An arginine on a helix of the target, a DUF503 domain-containing protein from the Terrabacteria group, met two aspartates of the starting antibody Fv at once.

Target: MVETTVRAIVGLLSVDLFISDALTLKDRRRVVKSLLDRLANRHNVAVADLGPDRANQATLAVTTVANEESHVHRVLDAALRLIKSEPRAVCESSSIEII

Starting antibody: VH: QVQLKESGPGLVAPSQSLSITCTVSGFSLSTNSVNWVRQPPEKGLEWLGMIFSYGVTFYNSALKSRLSITKDNSKSQVFLKMNSLQTDDTARYYCAMLDFLDDEDYWGQGTLVTVSA VL: NIMMTQSPSSLAVSAGEKVTMSCKSSQSLFLITEKKYLLAWYQQKPGQSPKLLIYWASTRFSGVPDRFTGSGSGTDFTLTINSVQTEDLAVYYCHQYFNKSTFGGGTKLEIK

This is the structural model for those sequences.
Amino acid sequence: MVETTVRAIVGLLSVDLFISDALTLKDRRRVVKSLLDRLANRHNVAVADLGPDRANQATLAVTTVANEESHVHRVLDAALRLIKSEPRAVCESSSIEII
Amino acid sequence: QVQLKESGPGLVAPSQSLSITCTVSGFSLSTNSVNWVRQPPEKGLEWLGMIFSYGVTFYNSALKSRLSITKDNSKSQVFLKMNSLQTDDTARYYCAMLDFLDDEDYWGQGTLVTVSA
Amino acid sequence: NIMMTQSPSSLAVSAGEKVTMSCKSSQSLFLITEKKYLLAWYQQKPGQSPKLLIYWASTRFSGVPDRFTGSGSGTDFTLTINSVQTEDLAVYYCHQYFNKSTFGGGTKLEIK
Repeated sequence: MVETTVRAIVGLLSVDLFISDALTLKDRRRVVKSLLDRLANRHNVAVADLGPDRANQATLAVTTVANEESHVHRVLDAALRLIKSEPRAVCESSSIEII
Repeated sequence: QVQLKESGPGLVAPSQSLSITCTVSGFSLSTNSVNWVRQPPEKGLEWLGMIFSYGVTFYNSALKSRLSITKDNSKSQVFLKMNSLQTDDTARYYCAMLDFLDDEDYWGQGTLVTVSA
Repeated sequence: NIMMTQSPSSLAVSAGEKVTMSCKSSQSLFLITEKKYLLAWYQQKPGQSPKLLIYWASTRFSGVPDRFTGSGSGTDFTLTINSVQTEDLAVYYCHQYFNKSTFGGGTKLEIK
């Protein structure tokens, strides 16, 4: 009997944001929470706000898992597009890593 | 408005290399992928490969040794290079943005490349 | 590469008739984590670039008429046109995007 093993492929997107009109941490939280909620609702991803606790900065983490590598890339591309479509924030840097 | 436009050499001699440029507008190569597909005259579609927003490439296994896909995000250009052309490489070459997770389906009109002695 | 086999290679029907065409893959297209099949259907009218009809095996692309329906599972997929219109004259290709990408050989639809 031959057993087929499915492998999990994990990708991580990291994005540094400048939140151009945020004057307070409350302003920051509103933008970041909106982004993270939209990401999690639209895509099969887990999301996190990595800080810092400053009004106009945020580093976001987005992870996804799938049984095929090309799909991991498609999901993280789509997540990056969603983040870059946010008018209240500017993406200053991003990186993607397969784990 | 999203557009893709292929520009290629038209006629190429056998054993030479093909270079085709896909110029895009209405979207960013830093956030979207591009696919290359060809179609020989009166035949079906053949996927050649793709390049993701951050530069990772995938190629059709049968053609991988002859293909190279690169891009220049600042010029909004994606490049297809294919080596060692033969007459059966005669086809219409398309570039396309097929990011289905965002309901994206955009094709160029294609450029005809004829490989003839 | 995953092989994609379409049948029939061509068919002819009268306007208003129901049409089905088949696409078979050499391996499962099932993305376990999304519970979706990564299978698309394209329409190519004479002299035009391909246009997406269906993705995820059964999801209609924006603007595609209700008469186009995708179904199937595993390795066996079907495109159905419930009431063929004269403008549906085209070649139809299935397309797997599970591992890299492969198009099927096409099914040519003609109107009698």

All structures and binding effects here were computed, and only experiments could confirm them. H: and L: mark the heavy and light chains, numbered sequentially. Target residues, like that arginine, R81, have no prefix. Each variant was built on the best design so far, the parent.

## L:31 and L:33

L to I at position L:31 and T to K at L:33 changed residues resting on H71 and A66, respectively. The pair seemed to leave predicted affinity higher, and became the parent. Isoleucine kept H71, lysine reached N44, and L:E34 and L:L38 gained H71 contacts, suggesting a snugger loop.

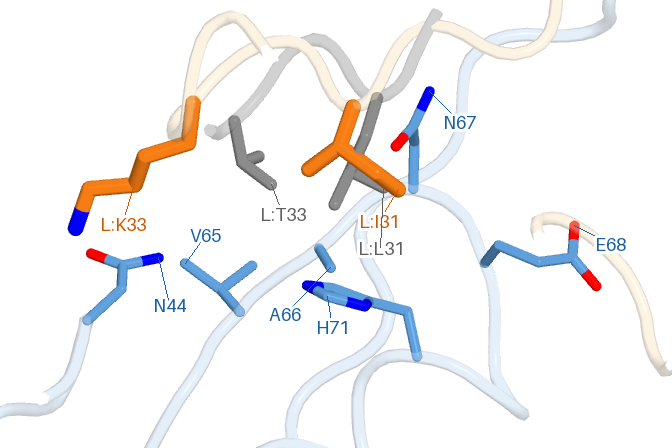
L:I31 and L:K33 near H71 and N44, with old side chains gray, new ones orange and target residues blue. Each close-up shows one of several predicted models, with close polar atoms joined by dashes; some don't hold up in repeat predictions, and the text doesn't count them.

## H:52 and H:56

F to H at position H:52 replaced a ring lying against H73, R74 and D77, while V to Y at H:56 changed another H73 contact. Compared with the parent, this was predicted to reduce affinity sharply. Hydrogen bonds formed to D77 and E69, but perhaps could not repay the lost R74 packing.

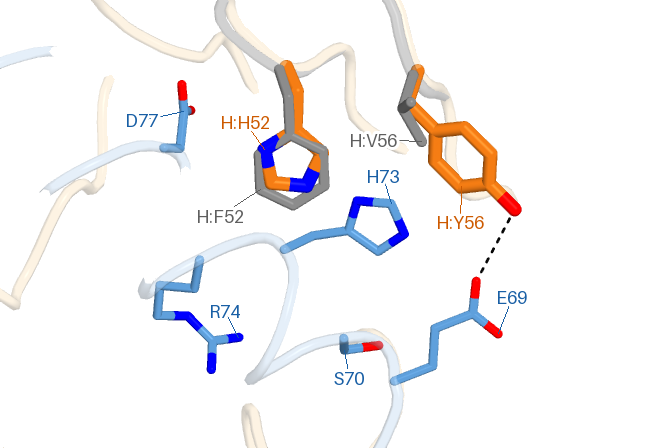
H:H52 and H:Y56 near E69, H73, R74 and D77.

## H:32 and H:58

N to G at position H:32 removed a side chain grazing D77 and R81; F to L at H:58 shrank one covering E69, S70 and H73. Swapped into the parent, they hardly altered modelled binding and were not kept. Leucine held only S70, so the wider coverage appeared dispensable.

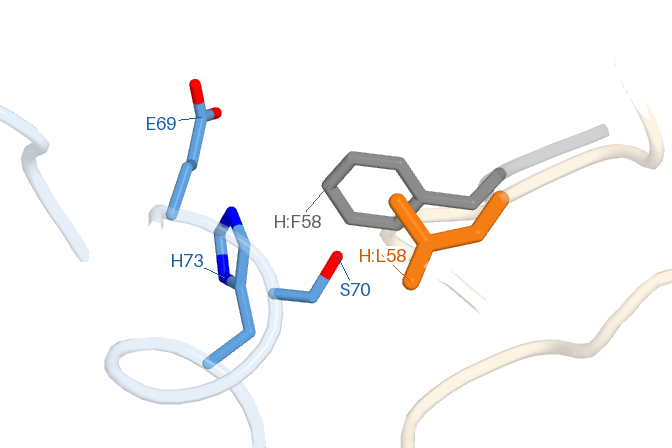
F to L at H:58, near E69, S70 and H73.

## H:53 and L:97

S to D at position H:53 replaced a serine hydrogen-bonded to D77, and Y to M at L:97 a tyrosine brushing R74. Following these substitutions, the complex showed greatly impaired predicted binding. Methionine engaged R74, but the aspartate put negative charge beside D77, a likely source of repulsion.

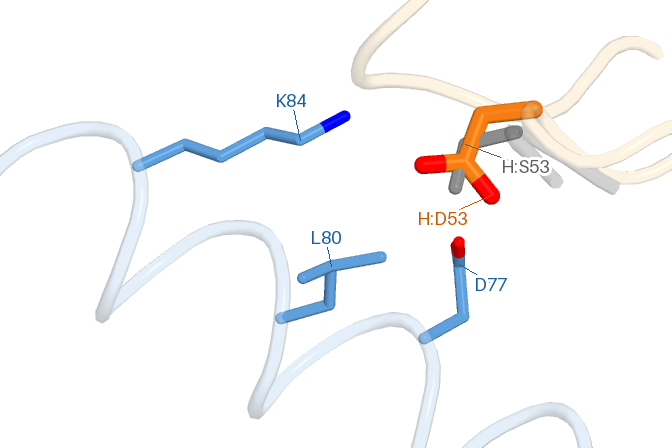
S to D at H:53, near D77, L80 and K84.

## H:50 and H:52

M to L at position H:50 changed a marginal R74 contact, and F to D at H:52 removed the ring against H73, R74 and D77. Computed affinity came out far lower. No reliable pose emerged, though an acid near D77 was again a plausible cause.

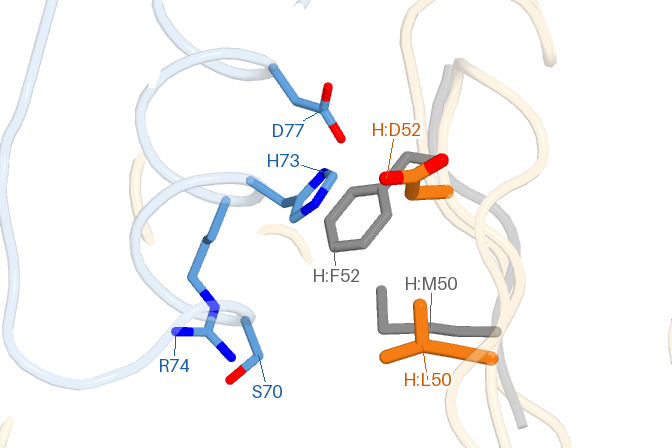
H:L50 and H:D52, with H73, R74 and D77.

## L:33 and L:99

K to T at position L:33 reverted the lysine touching N44, while N to S at L:99 shortened a hydrogen-bonding partner of E68. This was predicted to enhance affinity, and both were carried forward. Threonine bonded to the V65 backbone and serine kept E68; either small hydroxyl side chain may have fitted better.

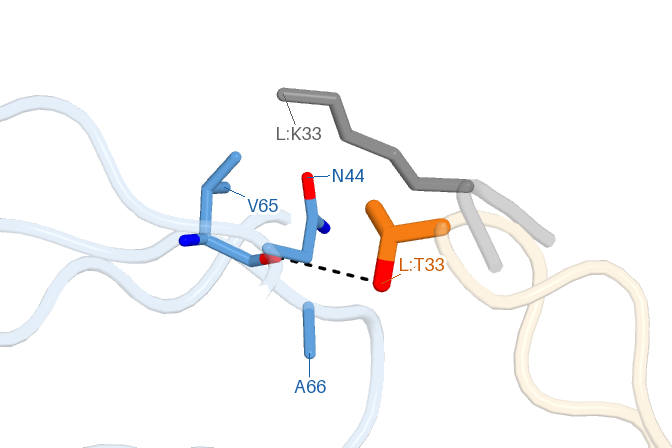
K to T at L:33, near N44, V65 and A66.

## H:33 and H:102

S to H at position H:33 enlarged a residue skimming D77 and R81; D to Y at H:102 replaced an acid bridging R42 and R81. The changes left modelled binding about level, and the parent stayed. Histidine bonded to D77 and tyrosine lay against R42, H43, A78 and R81, possibly offsetting the lost salt bridges.

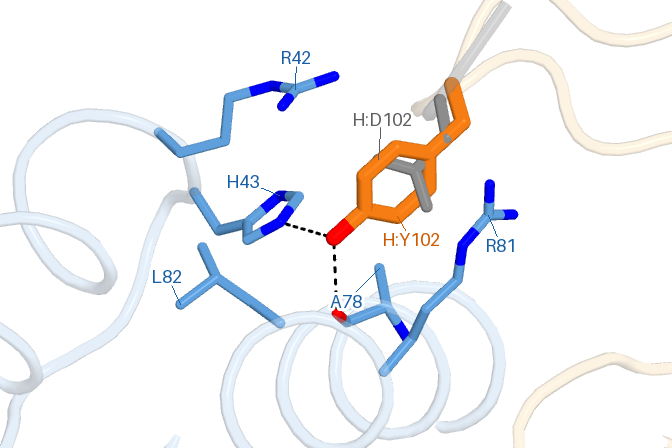
D to Y at H:102, near R42, H43, A78 and R81.

## H:56 and L:38

V to K at position H:56 and L to G at L:38 changed residues touching H73 and H71, respectively. Afterward, predicted binding was essentially unchanged, and neither was kept. Lysine added a salt bridge to E69 while glycine abandoned H71, so the effects may have cancelled.

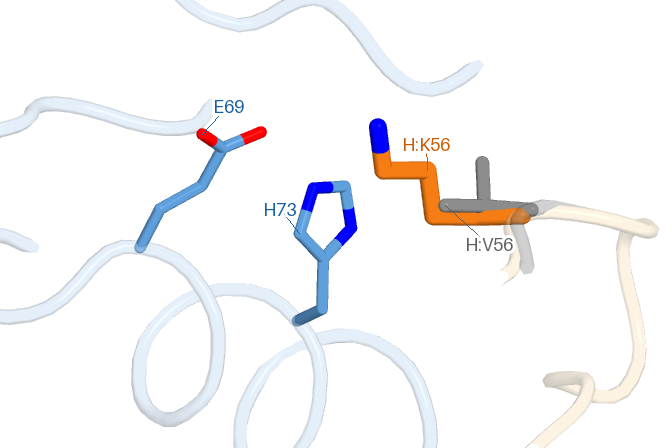
V to K at H:56, near E69 and H73.

## H:99 and L:97

D to A at position H:99 removed an acid paired with R81, and Y to Q at L:97 changed a residue with a backbone hydrogen bond to R74. These appeared to leave predicted affinity much lower. Glutamine still engaged R74, but alanine made no lasting contact and H:T31 also released R81, pointing to a loosened hold on that arginine.

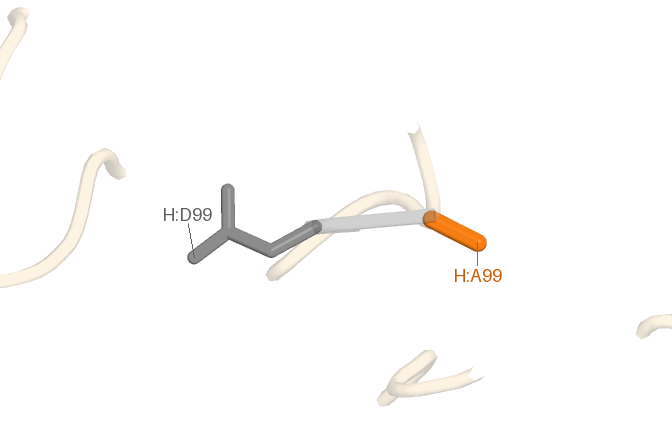
D to A at H:99, with the old binder overlaid on the new pose.

## H:52 and H:101

F to W at position H:52 enlarged the ring on H73, R74 and D77; L to A at H:101 trimmed a contact with R74, V75 and A78. The pair was predicted to roughly preserve affinity and was not adopted. Tryptophan kept all three partners while alanine lost its own, so the leucine was perhaps dispensable, or its loss compensated.

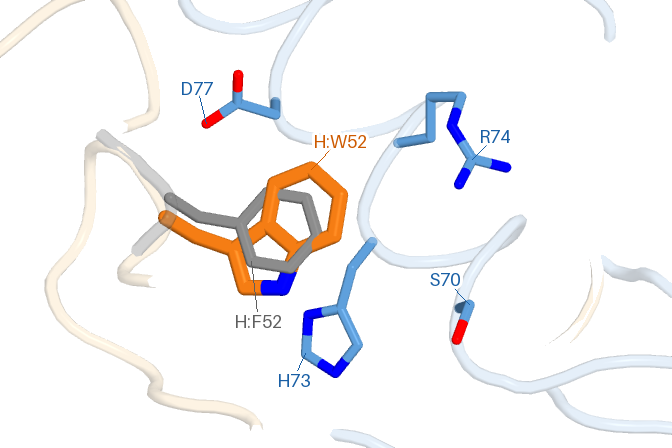
F to W at H:52, near H73, R74 and D77.

## H:56 and L:31

V to T at position H:56 and I to L at L:31 altered contacts with H73 and H71, respectively. Placed in the parent, they severely impaired computed binding. Both contacts survived, but L:T33 lost V65 and L:E34 its hydrogen bond to H71, hinting that side-chain branching at L:31 positioned the loop.

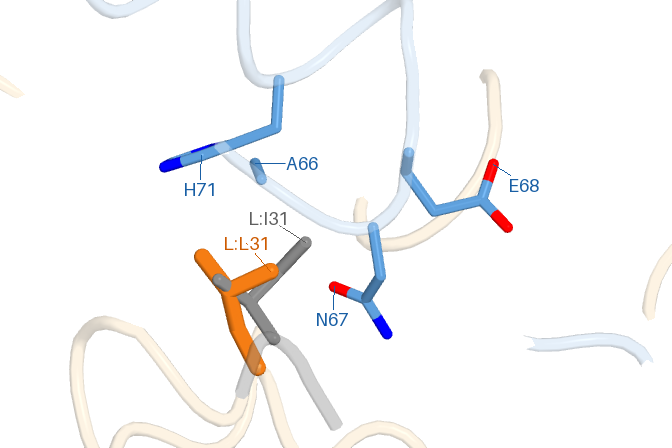
I to L at L:31, near N67 and H71.

## H:52 and H:102

F to R at position H:52 replaced the ring on H73, R74 and D77, and D to R at H:102 reversed the charge facing R42 and R81. The resulting complex showed far weaker predicted binding. Its pose was uncertain, though repulsion from the target's arginines seemed plausible.

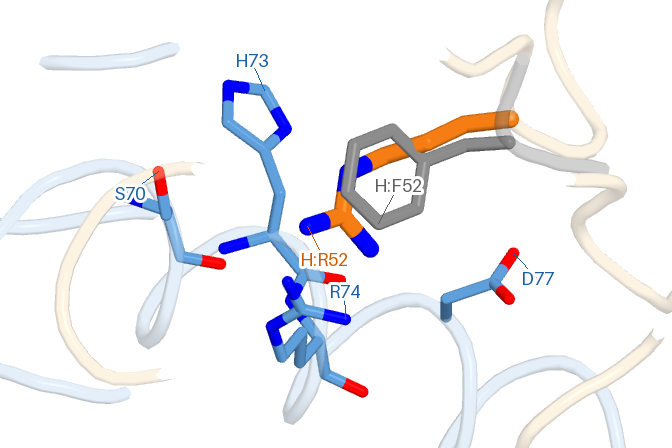
F to R at H:52, overlaid on the parent's pose near H73, R74 and D77.

## H:54 and H:102

Y to K at position H:54 replaced a tyrosine bonded to H73 and touching D77 and I96; D to A at H:102 removed the acid bridging R42 and R81. Expected affinity ended up lower. Lysine turned to S94 and alanine only grazed R81, so either lost set of polar contacts could have mattered.

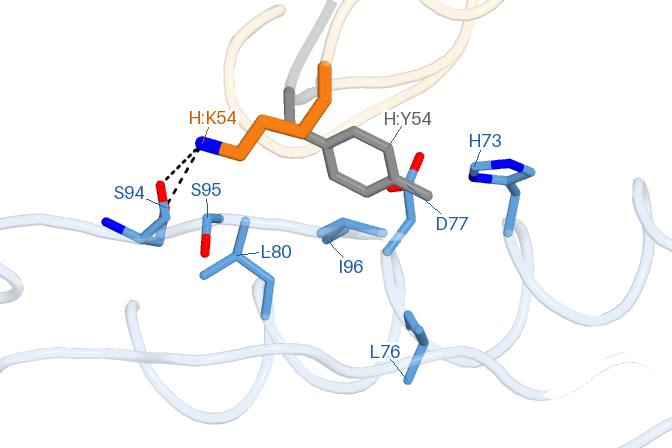
Y to K at H:54, near H73, S94 and I96.

## L:31 and L:98

I to L at position L:31 and F to I at L:98 changed residues against H71 and E68, respectively. Relative to the parent, this was predicted to cut affinity steeply. Leucine kept H71, but isoleucine scarcely reached E68 and some heavy-chain contacts slipped, perhaps reflecting a shifted pose.

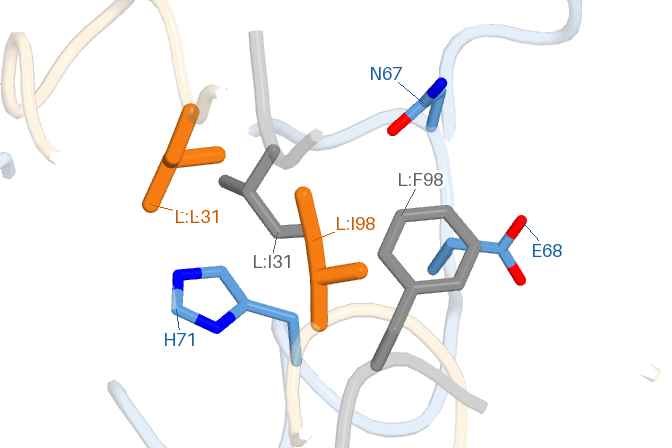
L:L31 and L:I98 near N67, E68 and H71.

## H:56 and L:30

V to K at position H:56 revisited the H73 contact, alongside F to L at L:30, which had a backbone hydrogen bond to N67. Together they boosted modelled binding and were carried forward. Both contacts persisted and L:E34 gained N44, but lysine formed no E69 salt bridge here. The contacts did not clearly explain the gain.

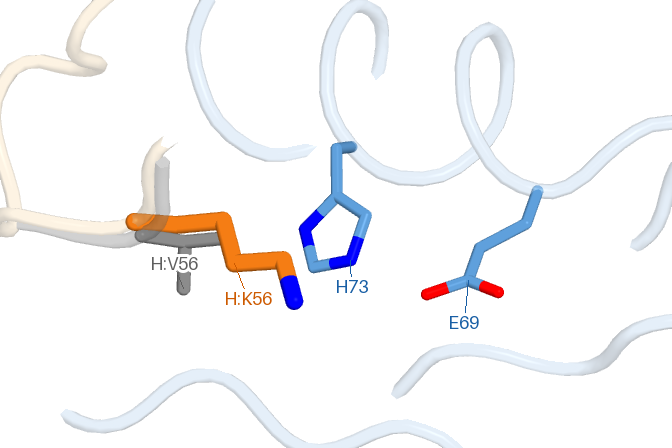
V to K at H:56, beside E69 and H73.

## L:34 and L:98

E to M at position L:34 replaced a glutamate touching N44 and bonded to H71; F to L at L:98 changed an E68 contact. With these substitutions, predicted binding weakened. Leucine retained E68, but methionine could not replace the hydrogen bond, and its loop lost bonds to N67, a likely cost.

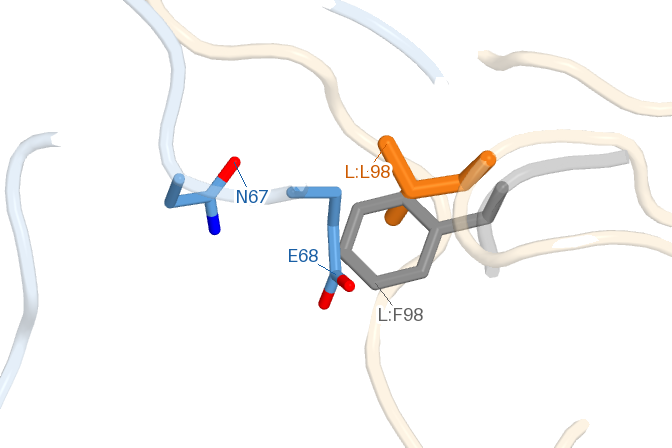
F to L at L:98, near N67 and E68.

## H:54 and H:103

Y to F at position H:54 took the hydroxyl from the tyrosine bonded to H73, while D to W at H:103 changed a residue without stable contacts. This seemed to leave computed affinity far lower. Phenylalanine moved toward L13 and L80, suggesting the hydroxyl had anchored the ring. Tryptophan made no stable contact but could have acted indirectly.

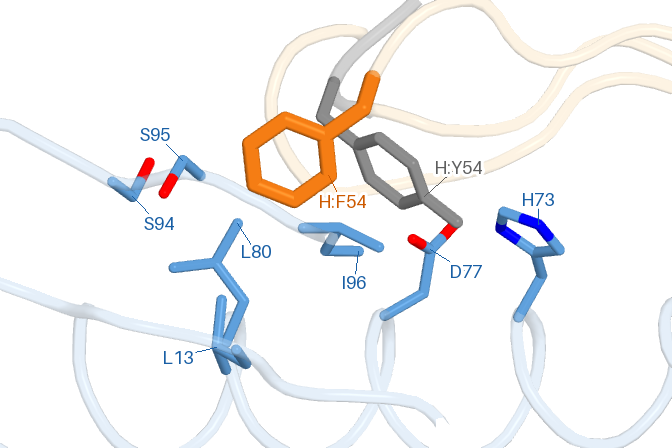
Y to F at H:54, near L13, H73, L80 and I96.

## L:31 and L:34

I to L at position L:31 and E to D at L:34 changed two neighbors of H71. They were predicted to reduce affinity greatly. Leucine still touched H71, but the shorter acid bonded to N44 instead, and backbone bonds to N67 vanished, consistent with a displaced loop.

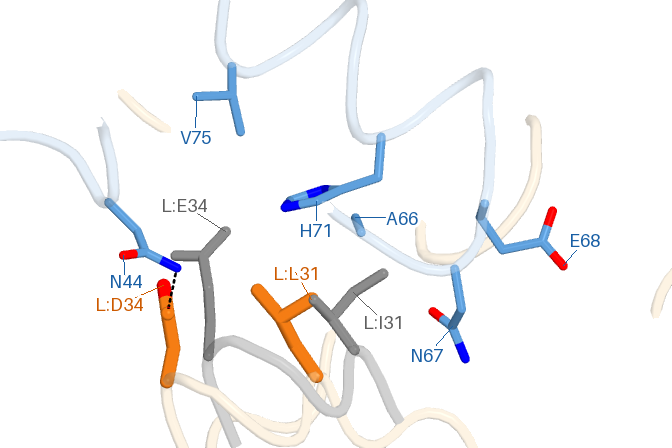
L:L31 and L:D34 near N44, N67 and H71.

## The resulting design

The best design carried V to K at H:56, F to L at L:30, L to I at L:31 and N to S at L:99. It was predicted to bind far better than the start, with a confidently modelled interface.

Final antibody: VH: QVQLKESGPGLVAPSQSLSITCTVSGFSLSTNSVNWVRQPPEKGLEWLGMIFSYGKTFYNSALKSRLSITKDNSKSQVFLKMNSLQTDDTARYYCAMLDFLDDEDYWGQGTLVTVSA VL: NIMMTQSPSSLAVSAGEKVTMSCKSSQSLLIITEKKYLLAWYQQKPGQSPKLLIYWASTRFSGVPDRFTGSGSGTDFTLTINSVQTEDLAVYYCHQYFSKSTFGGGTKLEIK

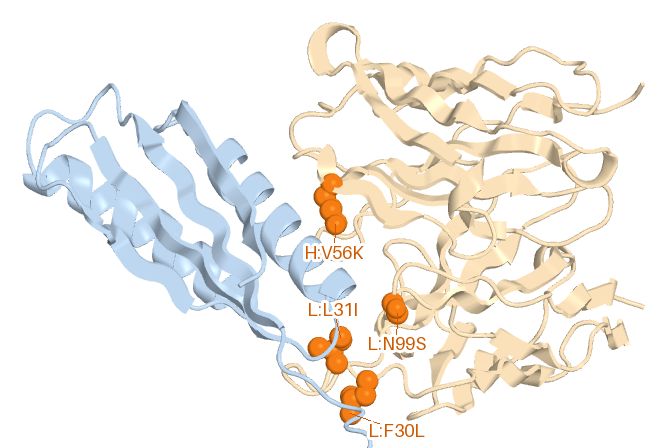
The final complex, target pale blue and binder pale orange, with substituted side chains as orange spheres.

## What the predictions favored

Substitutions came in pairs, so single-position preferences remained inferences. Along the target helix, predictions favored a large aromatic at H:52, serine at H:53 facing D77, and tyrosine at H:54 bonded to H73. R81 suited acids at H:99 and H:102, although tyrosine at H:102 was tolerated in one pairing.

Around H71, they favored isoleucine at L:31 and glutamate at L:34; every variant restoring leucine at L:31 fared far worse. Threonine at L:33 with serine at L:99, and lysine at H:56 with leucine at L:30, helped as pairs.

The predictions argued against acids at H:52 or H:53, arginines facing the target's own, and giving up the hydrogen bonds to H71 and H73.